The starting design was an antibody Fv modelled against a DUF4031 domain-containing protein, with its heavy chain (HC) and light chain (LC) resting across a largely helical surface and a short loop.

Target sequence: MSVYVDDAVVLWRGQRWAHMMADSLDELHAMAAQLGLPRRAFQNKTSGAHYDLTAALRENAIALGAVAISRHRDREQVRAVIRRAREQGRQGQPAATGAADSSCPR

Starting design: VH: QITLKESGPTLVKPTQTLTLTCTFSGFSLSTDSVFVSWIRQPPGKALEWLASIGSDDTTLNNPSLKSRLTVTKDTSKNQVVLTMTNMDPVDTATYYCARLTTDVDEGRLFDVWGQGTLVTVSS VL: DIQMTQSPSSLSTSVGDRVTITCRASQGISKWLAWYQQKPGKAPKLLIYAASNLQSGVASRFSGSGSGTDFTFTISSLQPEDVATYFCQQALMVRTTFGQGTKLEIK

Computed backbone of the complex, before any changes:
């Protein structure tokens, strides 16, 4: 049972953002709720089911037991986390079409 | 000015269901990124968090009590309602509602509290 | 659950004295600790957030320090109006826990 956060490298509105993913949607939503994130912040995109975290929220998630993962670490576990997040996103929803909502970070 | 006030019965018999209403003003659960939380304090004892409800019906309940707790809101009335089933004398406490802020630089904080209401559970 | 343990459970001291209260978390919580004051018959009042930041309107004689698991709350010079119970709170997550409190009395 694990929740994962990647590096805070996505720039949006002058801040760096990270993705939070998990082994299951239940774990993902439970951690997000504890961080004080509303359910509407949940992203069900082709990049995978996730929440976007500021660098500060990423540190809070790590303090709560989230596992930091890094893009430059070429481990099978990192690839499995990303694959599983993409499968979770595809199970309930089709990919978004047309214009993206520009109010959210990537 | 932000205010919260608890209302409901002050005496409940064992096994009955407690229903408390928190009426708040000066902020909105529909537009602000805050929670309203219920916290209780038995006489002379520590504060115990019970439940929180956020802007989009996100709810969290204390897992030691979760089967007994229901929290709902009516944003048009600025009210949050706590329902707690199967009351017992050990549930005698002052019940507070409070605004929970979740600012990432400050933490999860109860910055404004209601005055509290004492609920006595006694046969 | 993150358990919060305060020490001492009660303290009696004189006006003008320095007061120190400690709080220990059962696991690391970084700086995410808050301190509250609760006077008899009243709701708690937030004094300090993020271990060391004074809430607006709180007297400068109150201070806090610490990180990780060990935190300290200090009143530099005790005043009569400071008679209260003081609580720490882990502010890391919405599912919060409080210390058991320290009852502070004068004399």
């Amino acid at each position: 049972m694990s929740v994962y956060v990647d590096d805070a490298v996505v720039l949006w509105r002058g801040q760096r953002w990270a993705h939070m993913m998990a082994d299951s949607l239940d774990e993902l939503h439970a951690m997000a709720a504890q961080l004080g994130l509303p359910r509407r912040a949940f992203q069900n995109k082709t990049s995978g089911a996730h929440y976007d975290l500021t660098a500060a929220l990423r540190e809070n998630a790590i303090a709560l037991g989230a596992v930091a993962i890094s893009r430059h670490r070429d481990r099978e576990q990192v690839r499995a986390v990303i694959r599983r997040a993409r499968e979770q996103g595809r199970q309930g929803q089709p990919a978004a079409t047309g214009a993206a909502d520009s109010s959210c970070p990537r | 000015q932000i205010t919260l006030k608890e209302s409901g019965p002050t005496l409940v018999k064992p096994t009955q269901t407690l229903t408390l209403t928190c009426t708040f003003s000066g902020f909105s659960l529909s537009t602000d990124s805050v929670f309203v939380s219920w916290i209780r304090q038995p006489p002379g004892k520590a504060l115990e968090w019970l439940a929180s409800i956020g802007s989009d019906d996100t709810t969290l309940n204390n897992p030691s009590l979760k089967s007994r707790l229901t929290v709902t809101k009516d944003t048009s009335k600025n009210q949050v309602v706590l329902t707690m089933t199967n009351m017992d004398p050990v549930d005698t406490a002052t019940y507070y509602c409070a605004r929970l802020t979740t600012d990432v630089d400050e933490g999860r904080l109860f910055d404004v509290w209601g005055q509290g209401t004492l609920v006595t559970v006694s046969s | 659950d993150i358990q919060m343990t305060q020490s001492p459970s009660s303290l009696s001291t004189s006006v003008g004295d320095r007061v120190t209260i400690t709080c220990r978390a059962s696991q690391g919580i970084s700086k995410w600790l808050a301190w509250y004051q609760q006077k008899p018959g009243k709701a708690p009042k937030l004094l300090i957030y993020a271990a060391s930041n004074l809430q607006s309107g709180v007297a400068s004689r109150f201070s806090g320090s610490g990180s990780g698991t060990d935190f300290t709350f200090t009143i530099s010079s005790l005043q009569p109006e400071d008679v209260a119970t003081y609580f720490c709170q882990q502010a890391l997550m919405v599912r919060t826990t409080f210390g058991q409190g320290t009852k502070l009395e004068i004399k």

All structures and binding outcomes described here were predicted by computer, and none was measured. Residues are numbered sequentially along each chain, not by an antibody convention.

On the HC side, F35 and T102 lay against target G36, L60 against target A33, and V104 against target A56 and L57. HC D56 touched target P38, hydrogen-bonded to the backbone of target R39 and formed a salt bridge with target R40, while HC R108 bonded to the backbone of target L35. On the LC side, W32 met target N60, L92 covered target N60, A63 and L64, and M93, V94 and R95 gathered around target Q34. This design served as the first lead, and each variant was made from, and compared with, the lead of the moment.

LC W32K, in CDR-L1, was predicted to bind more weakly than the starting design. The tryptophan had rested against target N60 and hydrogen-bonded to it, whereas the lysine variant could not be placed reliably on the target. A flexible, positively charged side chain may suit this spot poorly, although there was no dependable structure to confirm that. The mutation was dropped.

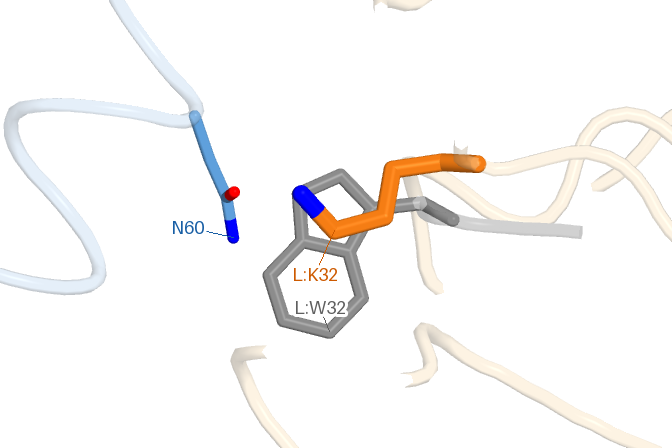
LC W32K beside target N60, with the old side chain in gray, the new one in orange and the target in blue. These views use one predicted model apiece and draw its polar contacts as dashes; only those that persist from model to model count as bonds in the text.

HC F35W, in CDR-H1, came out ahead in the prediction. Phenylalanine had contacted only target G36, and the larger indole reached target A33 as well. Because glycine has no side chain, it leaves backbone exposed for a flat ring to lie on, and broader coverage of that surface probably helped. Elsewhere, HC D56 gained packing against target R39, and LC Q27 gained a hydrogen bond to the backbone of target A63. The variant became the current lead.

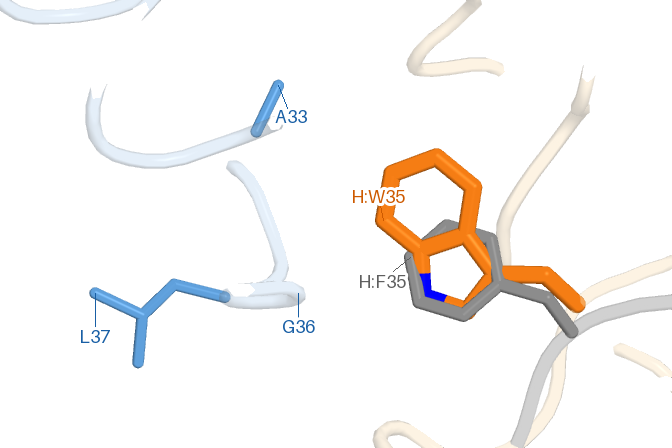
HC F35W with target A33, G36 and L37.

At the same position, HC W35Y was disfavored by the calculation. Tyrosine kept the contact with target G36 but lost target A33, returning to the footprint of phenylalanine. Both single-ring residues thus ranked below tryptophan, which suggested that the reach of the indole mattered and that a hydroxyl could not replace it. HC W35 was retained.

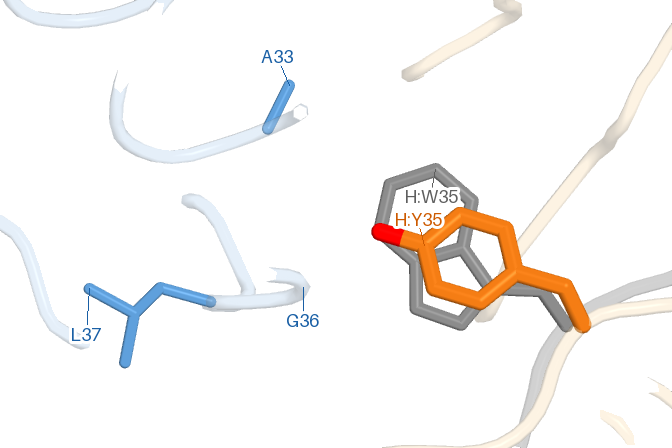
HC W35Y near target A33, G36 and L37.

LC M93D, in CDR-L3, was predicted to bind more tightly than the current lead. Aspartate preserved the contacts that methionine had made with target Q34 and L64 and added a hydrogen bond to Q34, whose amide is a natural donor for a carboxylate. Nearby, LC R95 exchanged its backbone hydrogen bond to target Q34 for a packing contact, so the gain may have reflected a wider adjustment around that glutamine. The mutation was carried forward with HC F35W.

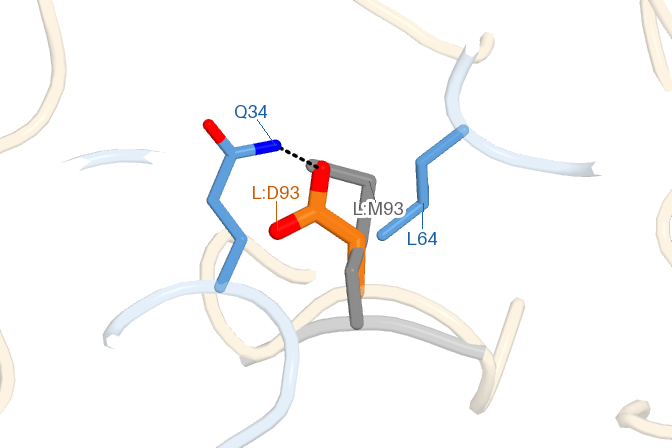
LC M93D with target Q34 and L64.

HC S55Y, in CDR-H2, came out behind in the prediction. Serine had only grazed target P38 and R40, while tyrosine lay against R40 and hydrogen-bonded to it. These added contacts did not explain the poorer result, and they showed that touching more of the target need not improve a design. Serine stayed.

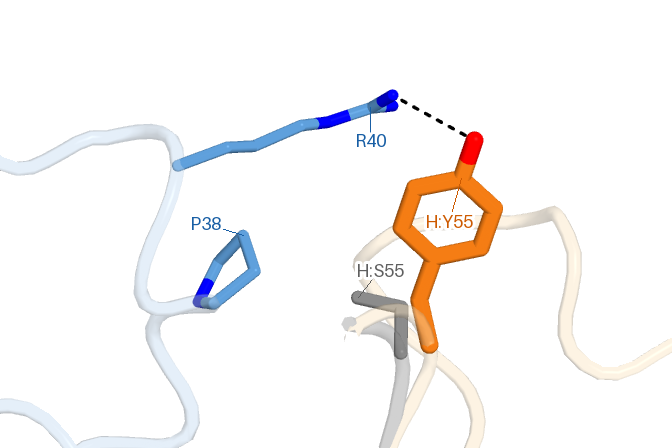
HC S55Y next to target P38 and R40.

The neighboring mutation HC D56M was predicted to bind far more weakly. In the current lead, the aspartate hydrogen-bonded to the backbone of target R40; with methionine, no trustworthy arrangement of the complex emerged. Methionine is uncharged and a poor hydrogen-bond acceptor, so it plausibly lost both that bond and the attraction to the positive patch at target R39 and R40. HC D56 was kept.

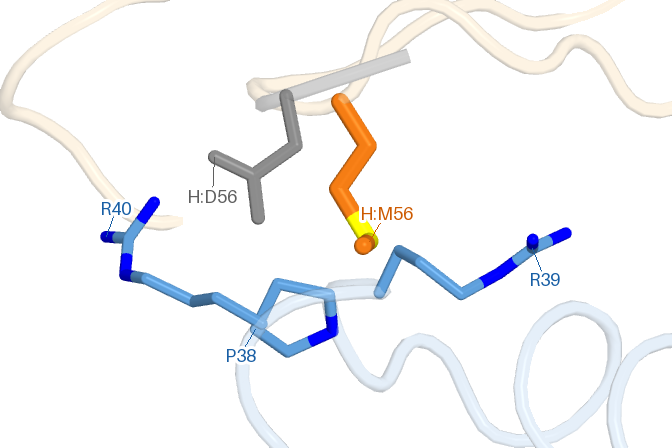
HC D56M laid onto the earlier design's pose, with target P38, R39 and R40.

LC R95Y, in CDR-L3, was strongly disfavored by the calculation. Arginine had leaned on target Q34, and the position of the tyrosine variant was too uncertain for its contacts to be read. A rigid, neutral ring may have been unable to reproduce the fit or the charge of the long arginine side chain. The current lead was unchanged.

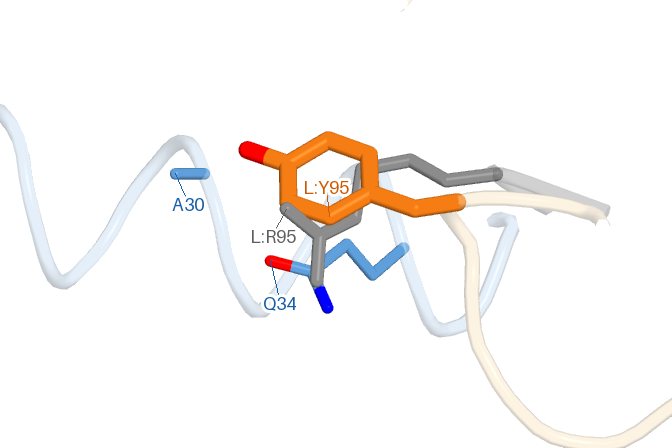
LC R95Y superimposed on the earlier design's pose, with target A30 and Q34.

LC D93E came out behind the current lead in the prediction. Glutamate still contacted target Q34 and L64, but the hydrogen bond to Q34 disappeared. Since the charge was the same, geometry was the likely cause: an extra methylene may have moved the carboxylate out of bonding position and left it unpaired near a leucine. Aspartate remained in place.

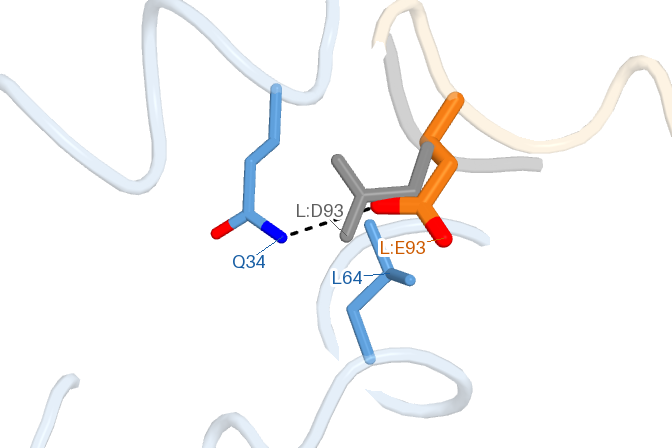
LC D93E alongside target Q34 and L64.

HC D32Y, in CDR-H1, was predicted to bind much more weakly. In the current lead, this aspartate touched target P38 and formed a salt bridge with target R40. Tyrosine lay against both residues but could not supply the ion pair, suggesting that negative charge was worth more here than aromatic packing. The variant was set aside.

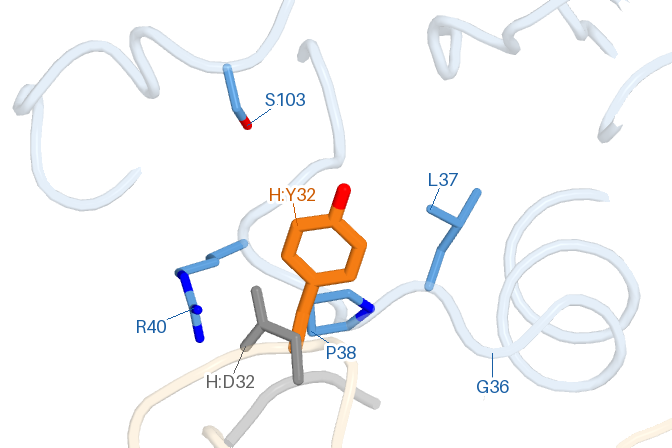
HC D32Y with target residues including G36, L37, P38 and R40.

LC W32P was favored by the calculation. By this stage the tryptophan only brushed target N60, and proline did the same, while elsewhere HC L60 lost a contact with target Q34. The contacts therefore offered no explanation for the gain. Proline restricts the backbone and may have steadied CDR-L1 in a way that lysine could not; in any case, the indole was dispensable in this background. The mutation joined HC F35W and LC M93D in the current lead.

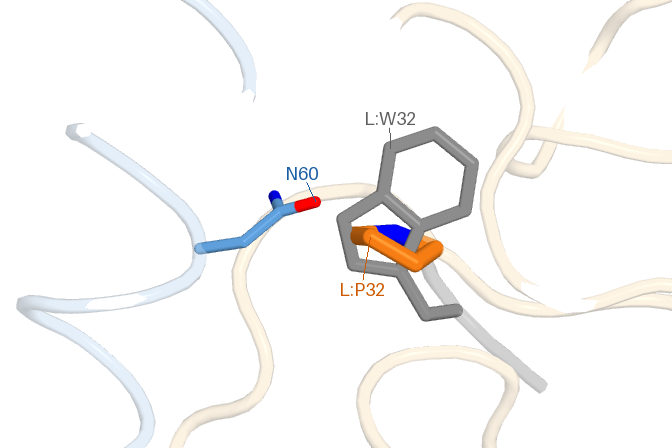
LC W32P beside target N60.

LC L92N, in CDR-L3, came out far behind in the prediction. Leucine had spanned target N60, A63 and L64 along one face of a helix, and the asparagine variant had no well-defined placement. The two side chains are similar in size, so the likely problem was a polar amide set against the nonpolar surface of target A63 and L64. Leucine was retained.

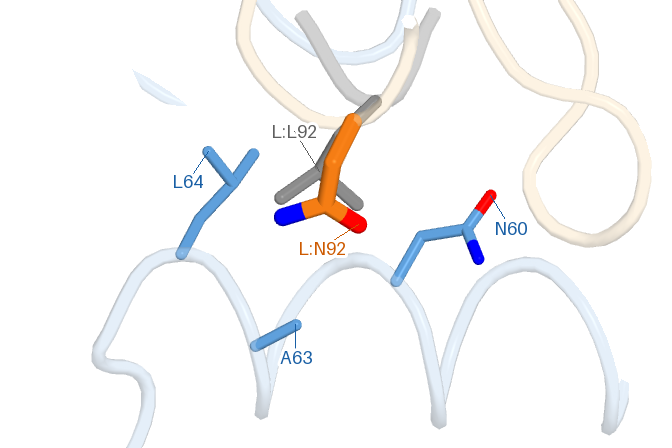
LC L92N overlaid on the earlier design's pose, with target N60, A63 and L64.

HC D32H was heavily disfavored by the calculation. The aspartate now made only marginal contact with target R40, yet replacing it left the modelled complex uncertain. So faint a contact did not account for a loss this large. However, histidine and tyrosine both removed a negative charge and added a ring, so weaker attraction to the target's arginines, added bulk, or both could have been responsible. HC D32 stayed.

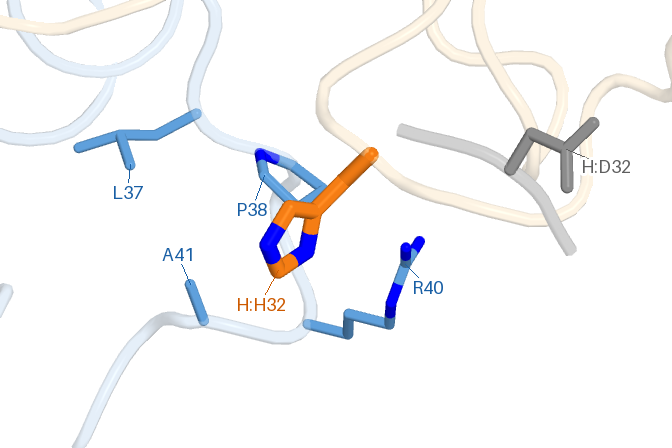
HC D32H placed on the earlier design's pose, with target L37, P38, R40 and A41.

One position along, HC S33D was predicted to bind more tightly. Serine had scarcely reached target R40, whereas aspartate formed a salt bridge with it and settled against target P38. CDR-H3 contacts also shifted: HC V104 picked up target G36 as HC T102 lost it, and HC D105 gained a contact with target T54. The ion pair was the simplest explanation, consistent with the apparent preference for acidic residues near this patch. The variant became the current lead.

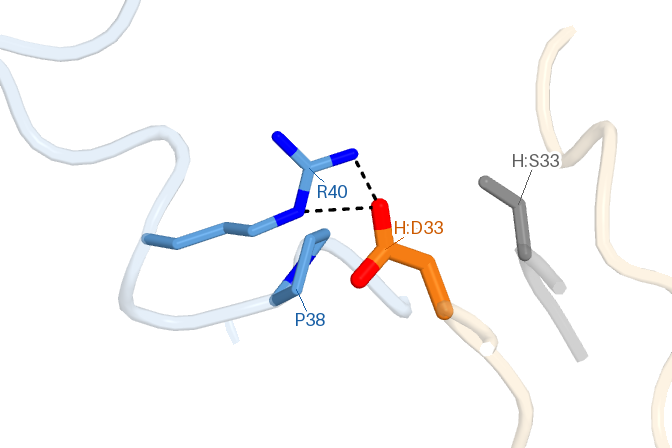
HC S33D with target P38 and R40.

LC R95Q fell far behind in the prediction. Arginine had still rested against target Q34, and no reliable complex was obtained with glutamine. A flexible polar residue thus served poorly here, as the aromatic tyrosine had. This pointed to a need for the length or charge of arginine, although its modest contact with the target did not explain the size of either loss. LC R95 was kept.

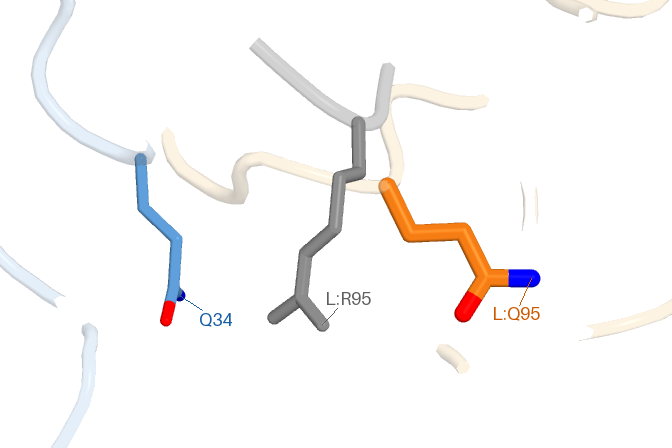
LC R95Q laid over the earlier design's pose, with target Q34.

LC D93M, which restored the starting residue, came out about level in the prediction. Methionine maintained the contacts with target Q34 and L64 but gave up the side-chain hydrogen bond to Q34. Meanwhile, the backbones of LC V94 and R95 gained hydrogen bonds to that glutamine, and LC R95 stopped packing against it. The backbone bonds may have offset the loss, and the earlier advantage of aspartate appeared to depend on the rest of the design. The current lead kept LC D93.

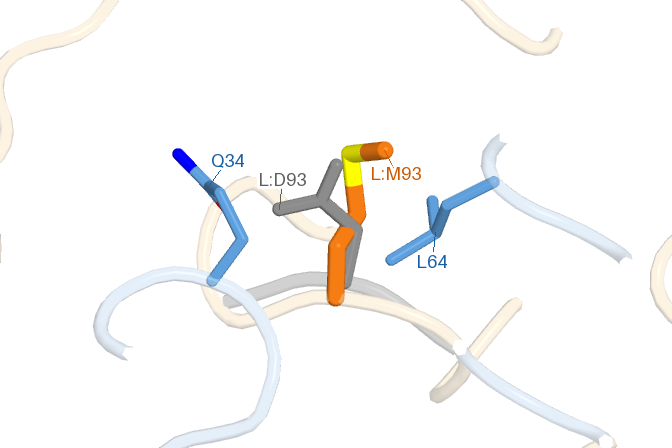
LC D93M near target Q34 and L64.

The best design overall carried HC S33D+F35W and LC W32P+M93D. It was predicted to bind far more tightly than the starting design, and its interface was modelled with confidence.

Final design: VH: QITLKESGPTLVKPTQTLTLTCTFSGFSLSTDDVWVSWIRQPPGKALEWLASIGSDDTTLNNPSLKSRLTVTKDTSKNQVVLTMTNMDPVDTATYYCARLTTDVDEGRLFDVWGQGTLVTVSS VL: DIQMTQSPSSLSTSVGDRVTITCRASQGISKPLAWYQQKPGKAPKLLIYAASNLQSGVASRFSGSGSGTDFTFTISSLQPEDVATYFCQQALDVRTTFGQGTKLEIK

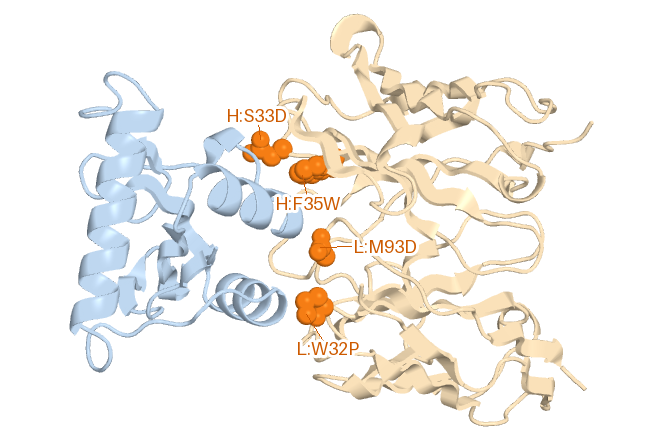
The whole final complex, with the target in pale blue, the binder in pale orange and the side chains that differ from the start as orange spheres.

Taken together, the predictions favored short acidic side chains facing target P38, R39 and R40. In the final model, HC D33 supplied the salt bridge and HC D56 bonded to the target backbone, and aspartate was also preferred at HC 32. Over target A33 and G36, the calculation favored a broad aromatic at HC 35, where tryptophan also hydrogen-bonded to the G36 backbone. HC L60, V104, D105 and R108 completed this side through target A33, L35, G36, T54, L57 and N60, but were not varied.

On the LC side, the predictions favored a hydrophobic leucine at LC 92 against target A63 and L64, arginine at LC 95, and hydrogen bonds around target Q34, including from the backbone of LC V94. Aspartate and methionine were ultimately comparable at LC 93, and proline was preferred at LC 32 despite little contact. The changes predicted to cost most, and so the first to avoid, were replacing HC D32 or D56 with bulkier uncharged residues, making LC 92 polar, and replacing LC R95. Tyrosine at HC 35 or 55, lysine at LC 32 and glutamate at LC 93 were also disfavored.